Interviewer: The target is a ribosomal L7Ae/L30e/S12e/Gadd45 family protein from Proteinivorax: MISLLGFARKAGKLSLGSTAVEKSIKAKKAKLIIITEDASNNTKDNFYKKANSMHIPIIEKFNQKQLGNALGKSNTTVVSIVDKGFAKAILKKWEGGKYSVE

The starting nanobody, numbered sequentially along its chain, is: QVQLVESGGGLVQAGGTLKLSCAASGSIFYLFWMAWYRQAPGKQRELVASIVASRYTYYADSVKGRFTISKDNAENTLYLRMNSLKPEDTAVYYCKALALTPDDIDDYWGQGTQVTVSS

Here is the predicted structure of the unmutated complex.
Amino acid sequence: MISLLGFARKAGKLSLGSTAVEKSIKAKKAKLIIITEDASNNTKDNFYKKANSMHIPIIEKFNQKQLGNALGKSNTTVVSIVDKGFAKAILKKWEGGKYSVE
Amino acid sequence: QVQLVESGGGLVQAGGTLKLSCAASGSIFYLFWMAWYRQAPGKQRELVASIVASRYTYYADSVKGRFTISKDNAENTLYLRMNSLKPEDTAVYYCKALALTPDDIDDYWGQGTQVTVSS
């Protein structure tokens, strides 16, 4: 699953951080939101509300360290996938690997 | 595939209460969000309320404070409790869900349930 995030970034299909993710949501480009389990409650509340309003799938996965290491950017708590193909592949690994558990 | 089945509609006097249900069934891995829409005769379908993660809710201004959306995760059932009903709430109410299935991520609609509020 983490390797798919790296591929999505290289393909220009990943938005990193709160500002970029909010822009991708407003532009109707976001197809999946991933927020880290250690993101603050305020950050989670903000993005869950936006996902609800815009009907975008949102999952909690990874911590800031895992995401930062995979994407080469520290303190990243939220990303969006702006391609349906990458989003679908990521979600299948998320559910198909552990049946609603990580 | 996913099926959404609404129930609980009917005829009620103004000021009355109704509780709508929407049961989701089929091969569902996850329900990302669920919502209620309504369509009055001659009008476009409008969002009434939505819920994600069984706790984050949104309400249209016209129903805020009167309607409550909730979800039972164990039964995959969405509810809409409608209090202080007005004649302008008369519409067909539809359930909508965004679901992950083994094959796809897609939107699903129910067939609707009629709510009629008499004055």

Designer: Every structure and binding effect here is computed, not measured.

Interviewer: The first step edits the binder with Tyr56Arg in CDR2 and Asp103Glu in CDR3. Which binds more strongly, variant or parent?

Designer: Neither; the predictions look equivalent, so the parent stays. Tyr56 hydrogen-bonds to target Asp45 and rests against it and Tyr48. Arginine keeps the Tyr48 contact, reaches Lys44 and forms a salt bridge with Asp45. Glu103, however, loses a backbone hydrogen bond to target Lys88. The changes may offset each other.

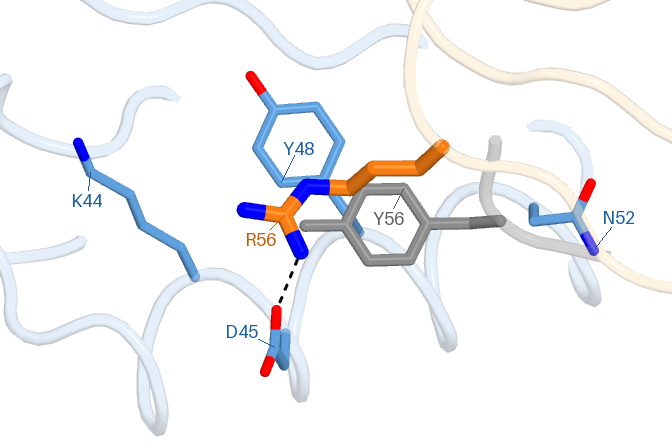
Tyr56Arg beside target Lys44, Asp45, Tyr48 and Asn52, with the old side chain gray, the new one orange and target residues blue. Throughout, dashed lines are the polar contacts of just the one model drawn; only those that persist from model to model count as bonds in the text.

Interviewer: Where does Tyr30Ala, in CDR1, land relative to the parent?

Designer: On par in the prediction, and it isn't kept. Tyrosine lies against target Trp94, whereas alanine only grazes Tyr99. Binder Ala53 also loses target Tyr48. The ring seems dispensable in this pose.

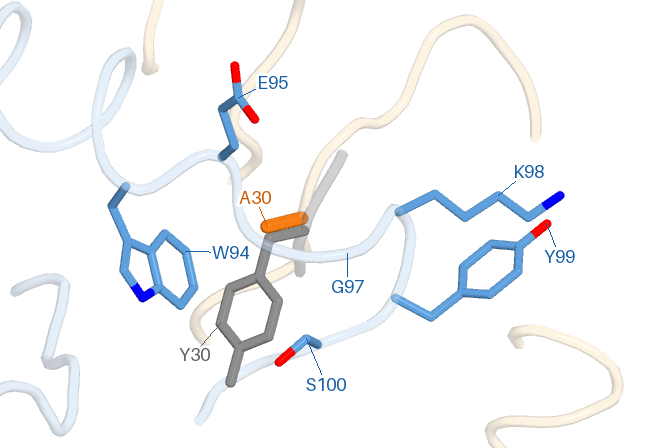
Tyr30Ala near target Trp94, Glu95 and Tyr99.

Interviewer: Are Ser50Gln and Ile51Leu in CDR2, with Ile105Val in CDR3, harmful or helpful?

Designer: Harmful, as modelled, and the variant has no reliable placement. In the parent, Ser50 hydrogen-bonds to target Asn52, Ile105 sits against Lys88 and Leu91, and Ile51 makes no lasting contact. Glutamine may be too long for that bond, or valine too short to pack, but the effects can't be separated.

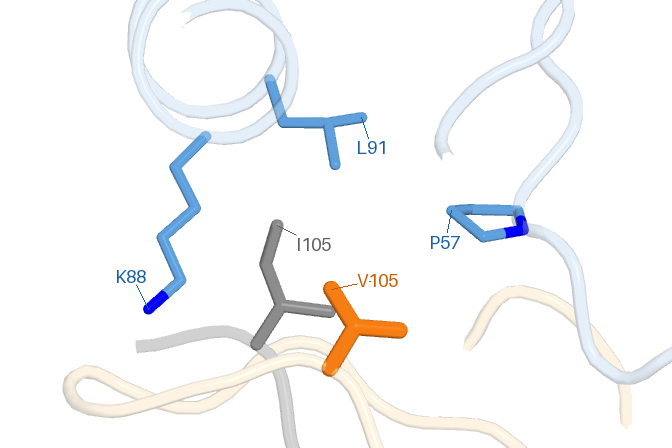
Ile105Val beside target Pro57, Lys88 and Leu91.

Interviewer: Rank Tyr30Gly, Leu98Ile and Ile105Asp together against the parent.

Designer: The parent is predicted to bind far more strongly, and the variant's position is uncertain. Three packing residues change: Tyr30 on target Trp94, CDR3's Leu98 on Pro57, and Ile105 on Lys88 and Leu91. Aspartate could pair with lysine but makes a poor neighbour for leucine, which is one possible cost.

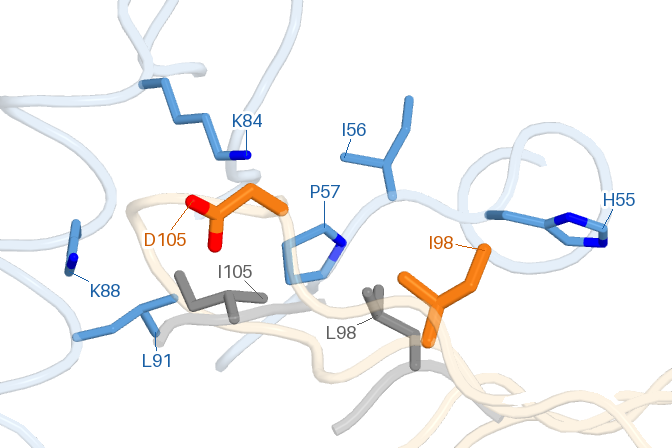
Ile105Asp and Leu98Ile laid onto the parent's pose, near target Pro57, Lys88 and Leu91.

Interviewer: Where do Phe29Tyr in CDR1 and Leu100Ile in CDR3 put the design?

Designer: Below the parent in the prediction, without a dependable pose. Both original residues lean on target Glu95. An added hydroxyl and a shifted branch look conservative, and the contacts don't explain the loss.

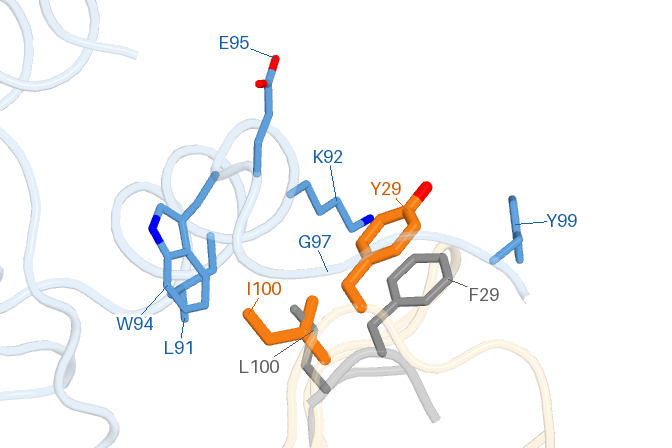
Phe29Tyr and Leu100Ile near target Leu91, Lys92, Trp94 and Glu95.

Interviewer: Does Tyr56Arg help or harm when paired with Tyr58Arg, also in CDR2?

Designer: The pair is predicted to be very harmful, leaving no clear docking. Tyr56 holds target Asp45 and Tyr48, while Tyr58 only brushes Asn52. Arg56 was tolerated alongside Glu103, so suspicion falls on Arg58 or on having two new positive charges near a helix that carries lysines.

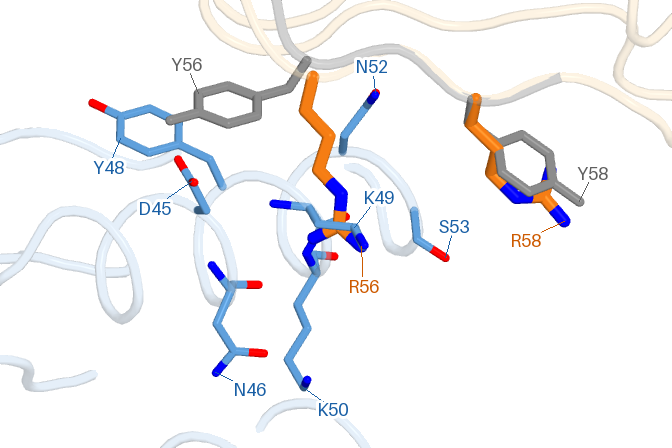
Tyr56Arg and Tyr58Arg laid onto the parent's pose, near target Asp45, Tyr48, Lys49, Asn52 and Ser53.

Interviewer: Take Phe32Glu in CDR1 with Arg55Lys and Tyr58Leu in CDR2. Does variant or parent bind more strongly?

Designer: The variant appears far stronger in the model and becomes the parent. The pose shifts. Phe32 lay on target Pro57 and Leu91; Glu32 instead meets Trp94 and hydrogen-bonds to Tyr99. Leu58 settles against target Ser53, while position 55 has no stable contact before or after.

Binder Ile28 gains target Tyr99, and binder Tyr30 now reaches Pro57 and hydrogen-bonds to the Ile58 backbone, although binder Ile105 leaves Leu91. The gain may come from this reseating, and no single edit can take the credit.

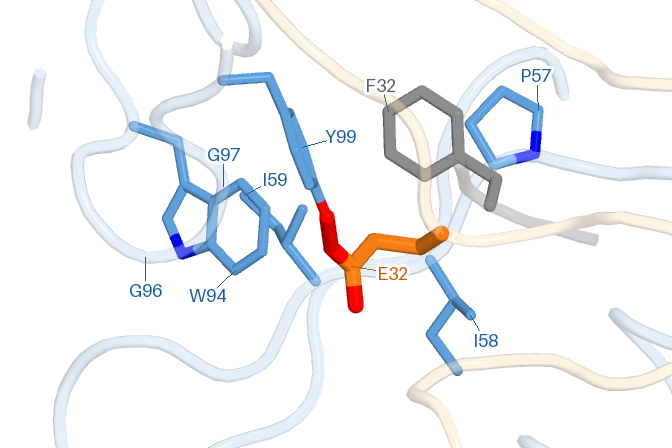
Phe32Glu among target Pro57, Ile58, Ile59, Trp94 and Tyr99.

Interviewer: Where does Tyr30Gly alone land against this parent?

Designer: Below it, by prediction, so tyrosine stays. Here the ring nestles among target Pro57, Ile59, Leu91 and Trp94, and its hydrogen bond reaches the Ile58 backbone. Glycine keeps none of that. The pose moves, and binder Ile28 and Leu31 both lose target Tyr99. In this parent, the ring seems to steady CDR1.

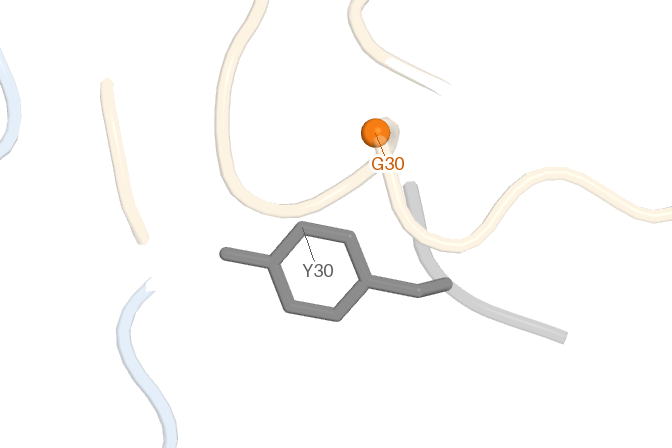
Tyr30Gly with the parent laid onto the new pose, where no target residue is close enough to draw.

Interviewer: Are Phe29Leu and Glu32Lys harmful or helpful?

Designer: Very harmful in the prediction, with no trustworthy pose. Phe29 rests on target Lys92, and Glu32 contacts Trp94 and Tyr99. Leucine offers less flat surface, and lysine reverses the charge and cannot accept a hydrogen bond. Either could contribute.

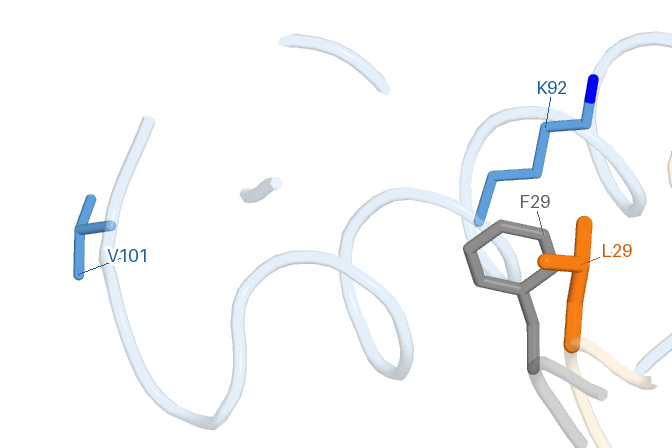
Phe29Leu beside target Lys92 and Val101.

Interviewer: Rank Ile28Asp, in CDR1, against the parent.

Designer: Their predicted binding looks equivalent, so the parent stays. Aspartate gives up isoleucine's contact with target Tyr99. Binder Leu31 loses that tyrosine too, and Phe29 loses target Lys92. In exchange, binder Tyr56 and Asp103 regain hydrogen bonds to target Asp45 and Lys88, and Ile105 returns to Leu91. Contacts seem redistributed with little net effect.

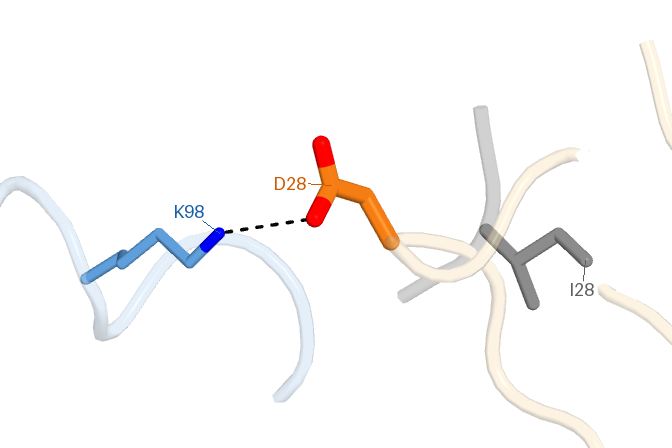
Ile28Asp near target Lys98, with the parent laid onto the new pose.

Interviewer: Where does Tyr56His with Asp107Tyr, in CDR3, land?

Designer: Above the parent in the model, and both edits carry forward. Tyr56 packed against target Asp45 and Tyr48, with a backbone hydrogen bond to Asn52. Histidine keeps that bond, adds another to Asn52, and lies against Tyr48 and Lys49. Tyr107 preserves aspartate's hydrogen bond to target His55 and adds packing against it.

Binder Lys55 also gains target Tyr48, while Leu31 and Glu32 let go of target Tyr99. Both new rings combine packing with hydrogen bonding, which plausibly helps, though their shares are unknown.

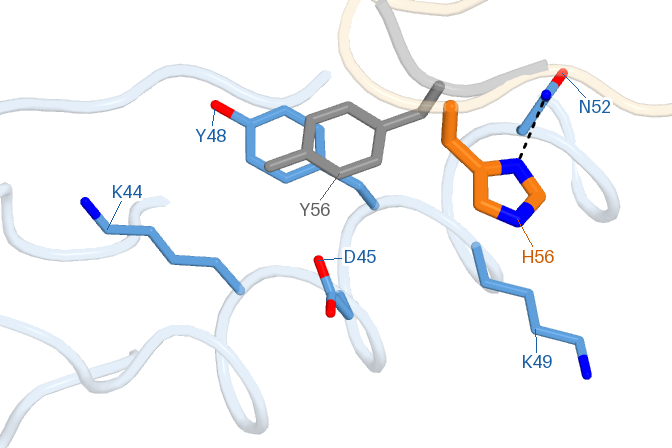
Tyr56His beside target Asp45, Tyr48, Lys49 and Asn52.

Interviewer: Is Val52Tyr, in CDR2, harmful or helpful?

Designer: Strongly harmful, as computed, and no convincing pose emerges. The binder's valine fits against target Tyr48 and Asn52. A bulky ring probably doesn't fit there and may disturb the hydrogen bonds around Asn52.

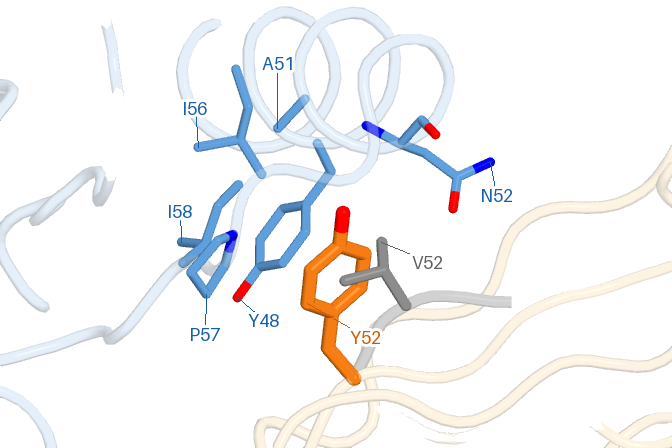
Val52Tyr among target Tyr48, Ala51, Asn52 and Ile58.

Interviewer: Which binds more strongly, the parent or a variant with Ser50Asp, Thr57Leu and Leu98Arg?

Designer: The parent, by a wide predicted margin; the variant can't be placed with confidence. Binder Ser50 bonds to target Asn52 through both backbone and side chain, CDR2's Thr57 hardly reaches it, and Leu98 covers target Pro57. Putting charges at two close contacts may be costly, but neither is tested alone.

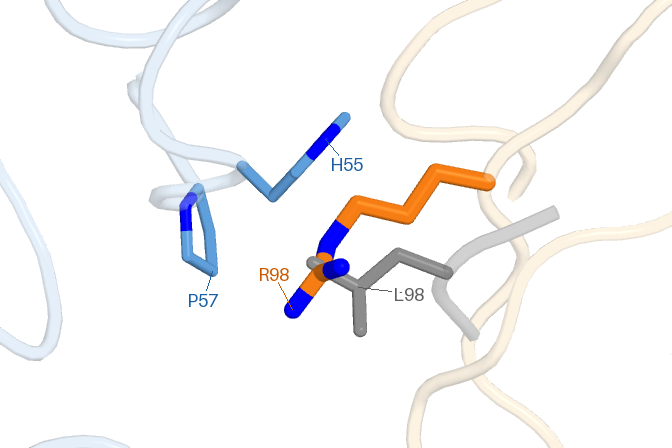
Leu98Arg beside target His55 and Pro57.

Interviewer: Where does Tyr30Gly land relative to the present parent?

Designer: Above it in this prediction, so it is kept. The ring's contacts with target Pro57, Ile58, Ile59, Leu91 and Trp94 go, and glycine merely skims Glu95. The pose shifts: binder Glu32 moves from Trp94 to Pro57, close to the like-charged Glu95. Binder Val52 trades target Tyr48 for Ile58, and Leu100 leaves Lys88.

The same edit was predicted to hurt before His56 and Tyr107 arrived. Perhaps those residues support a pose that suits a smaller, more flexible CDR1, but the contacts alone don't explain the reversal.

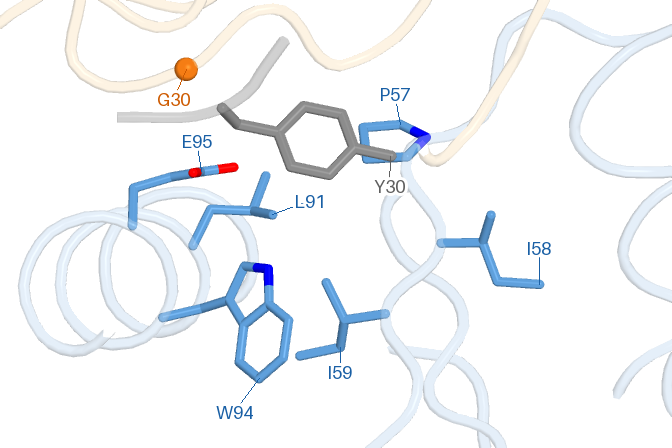
Tyr30Gly near target Pro57, Ile59, Leu91, Trp94 and Glu95.

Interviewer: Do His56Asn, Asp104Lys and Tyr107Leu together harm or help?

Designer: They are predicted to harm greatly, and the pose becomes unreliable. In CDR3, Asp104 forms salt bridges with target Lys84 and Lys88, so lysine would probably face repulsion. Leu107 lacks the hydroxyl to bond with target His55, and Asn56 has no ring to lay against Tyr48 and Lys49. Any of these could matter.

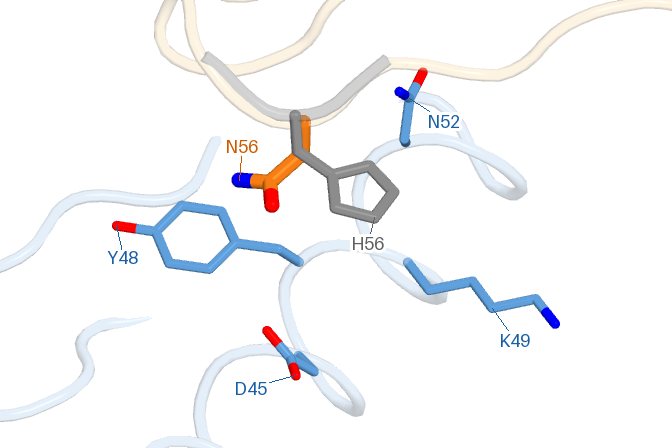
His56Asn laid onto the parent's pose, near target Asp45, Tyr48, Lys49 and Asn52.

Interviewer: Rank Lys55Arg against the parent.

Designer: The parent is expected to bind far more strongly and stays. Both side chains pack against and hydrogen-bond to target Tyr48, and both form a salt bridge with Glu60. The only loss is binder Tyr107's hydrogen bond to target His55, which hardly explains so large a drop.

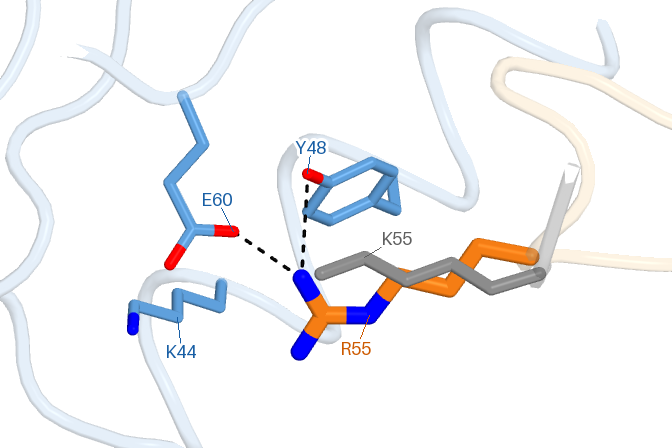
Lys55Arg beside target Lys44, Tyr48 and Glu60.

Interviewer: Which design is best overall?

Designer: The one carrying Tyr30Gly, Phe32Glu, Arg55Lys, Tyr56His, Tyr58Leu and Asp107Tyr. It is predicted to bind far more strongly than the start, with a confidently modelled interface.

Its sequence is: QVQLVESGGGLVQAGGTLKLSCAASGSIFGLEWMAWYRQAPGKQRELVASIVASKHTLYADSVKGRFTISKDNAENTLYLRMNSLKPEDTAVYYCKALALTPDDIDYYWGQGTQVTVSS

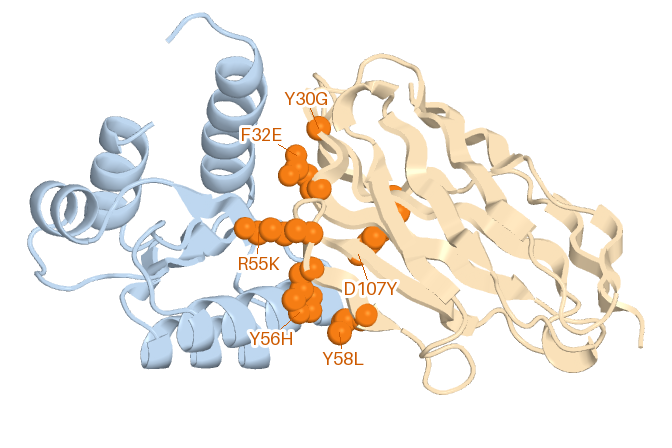
The whole final complex, with the target pale blue, the binder pale orange and side chains that differ from the start as orange spheres.

Interviewer: What does this target want from a binder?

Designer: The predictions favor hydrogen bonds around target Asn52, supplied by binder Trp33, Ser50 and His56, with compact Val52 and Leu58 packing alongside. Target Tyr48 takes binder Ala53, His56 and Lys55, and that lysine also pairs with target Glu60. Target His55 suits aromatic partners, binder Trp33 and Tyr107.

They also favor an acid at binder 104, facing target Lys84 and Lys88, and nonpolar side chains at binder 29, 98, 100 and 105, against target Pro57, Lys88, Leu91 and Lys92. Glycine at binder 30 is favored only with His56 and Tyr107 present.

The clearest things to avoid are a large ring at binder 52 and, in the final design, arginine at 55. Replacing Ser50, adding charge at 98 or 105, and putting a positive charge at 32, 58 or 104 also look unfavorable, though that evidence comes only from combined edits.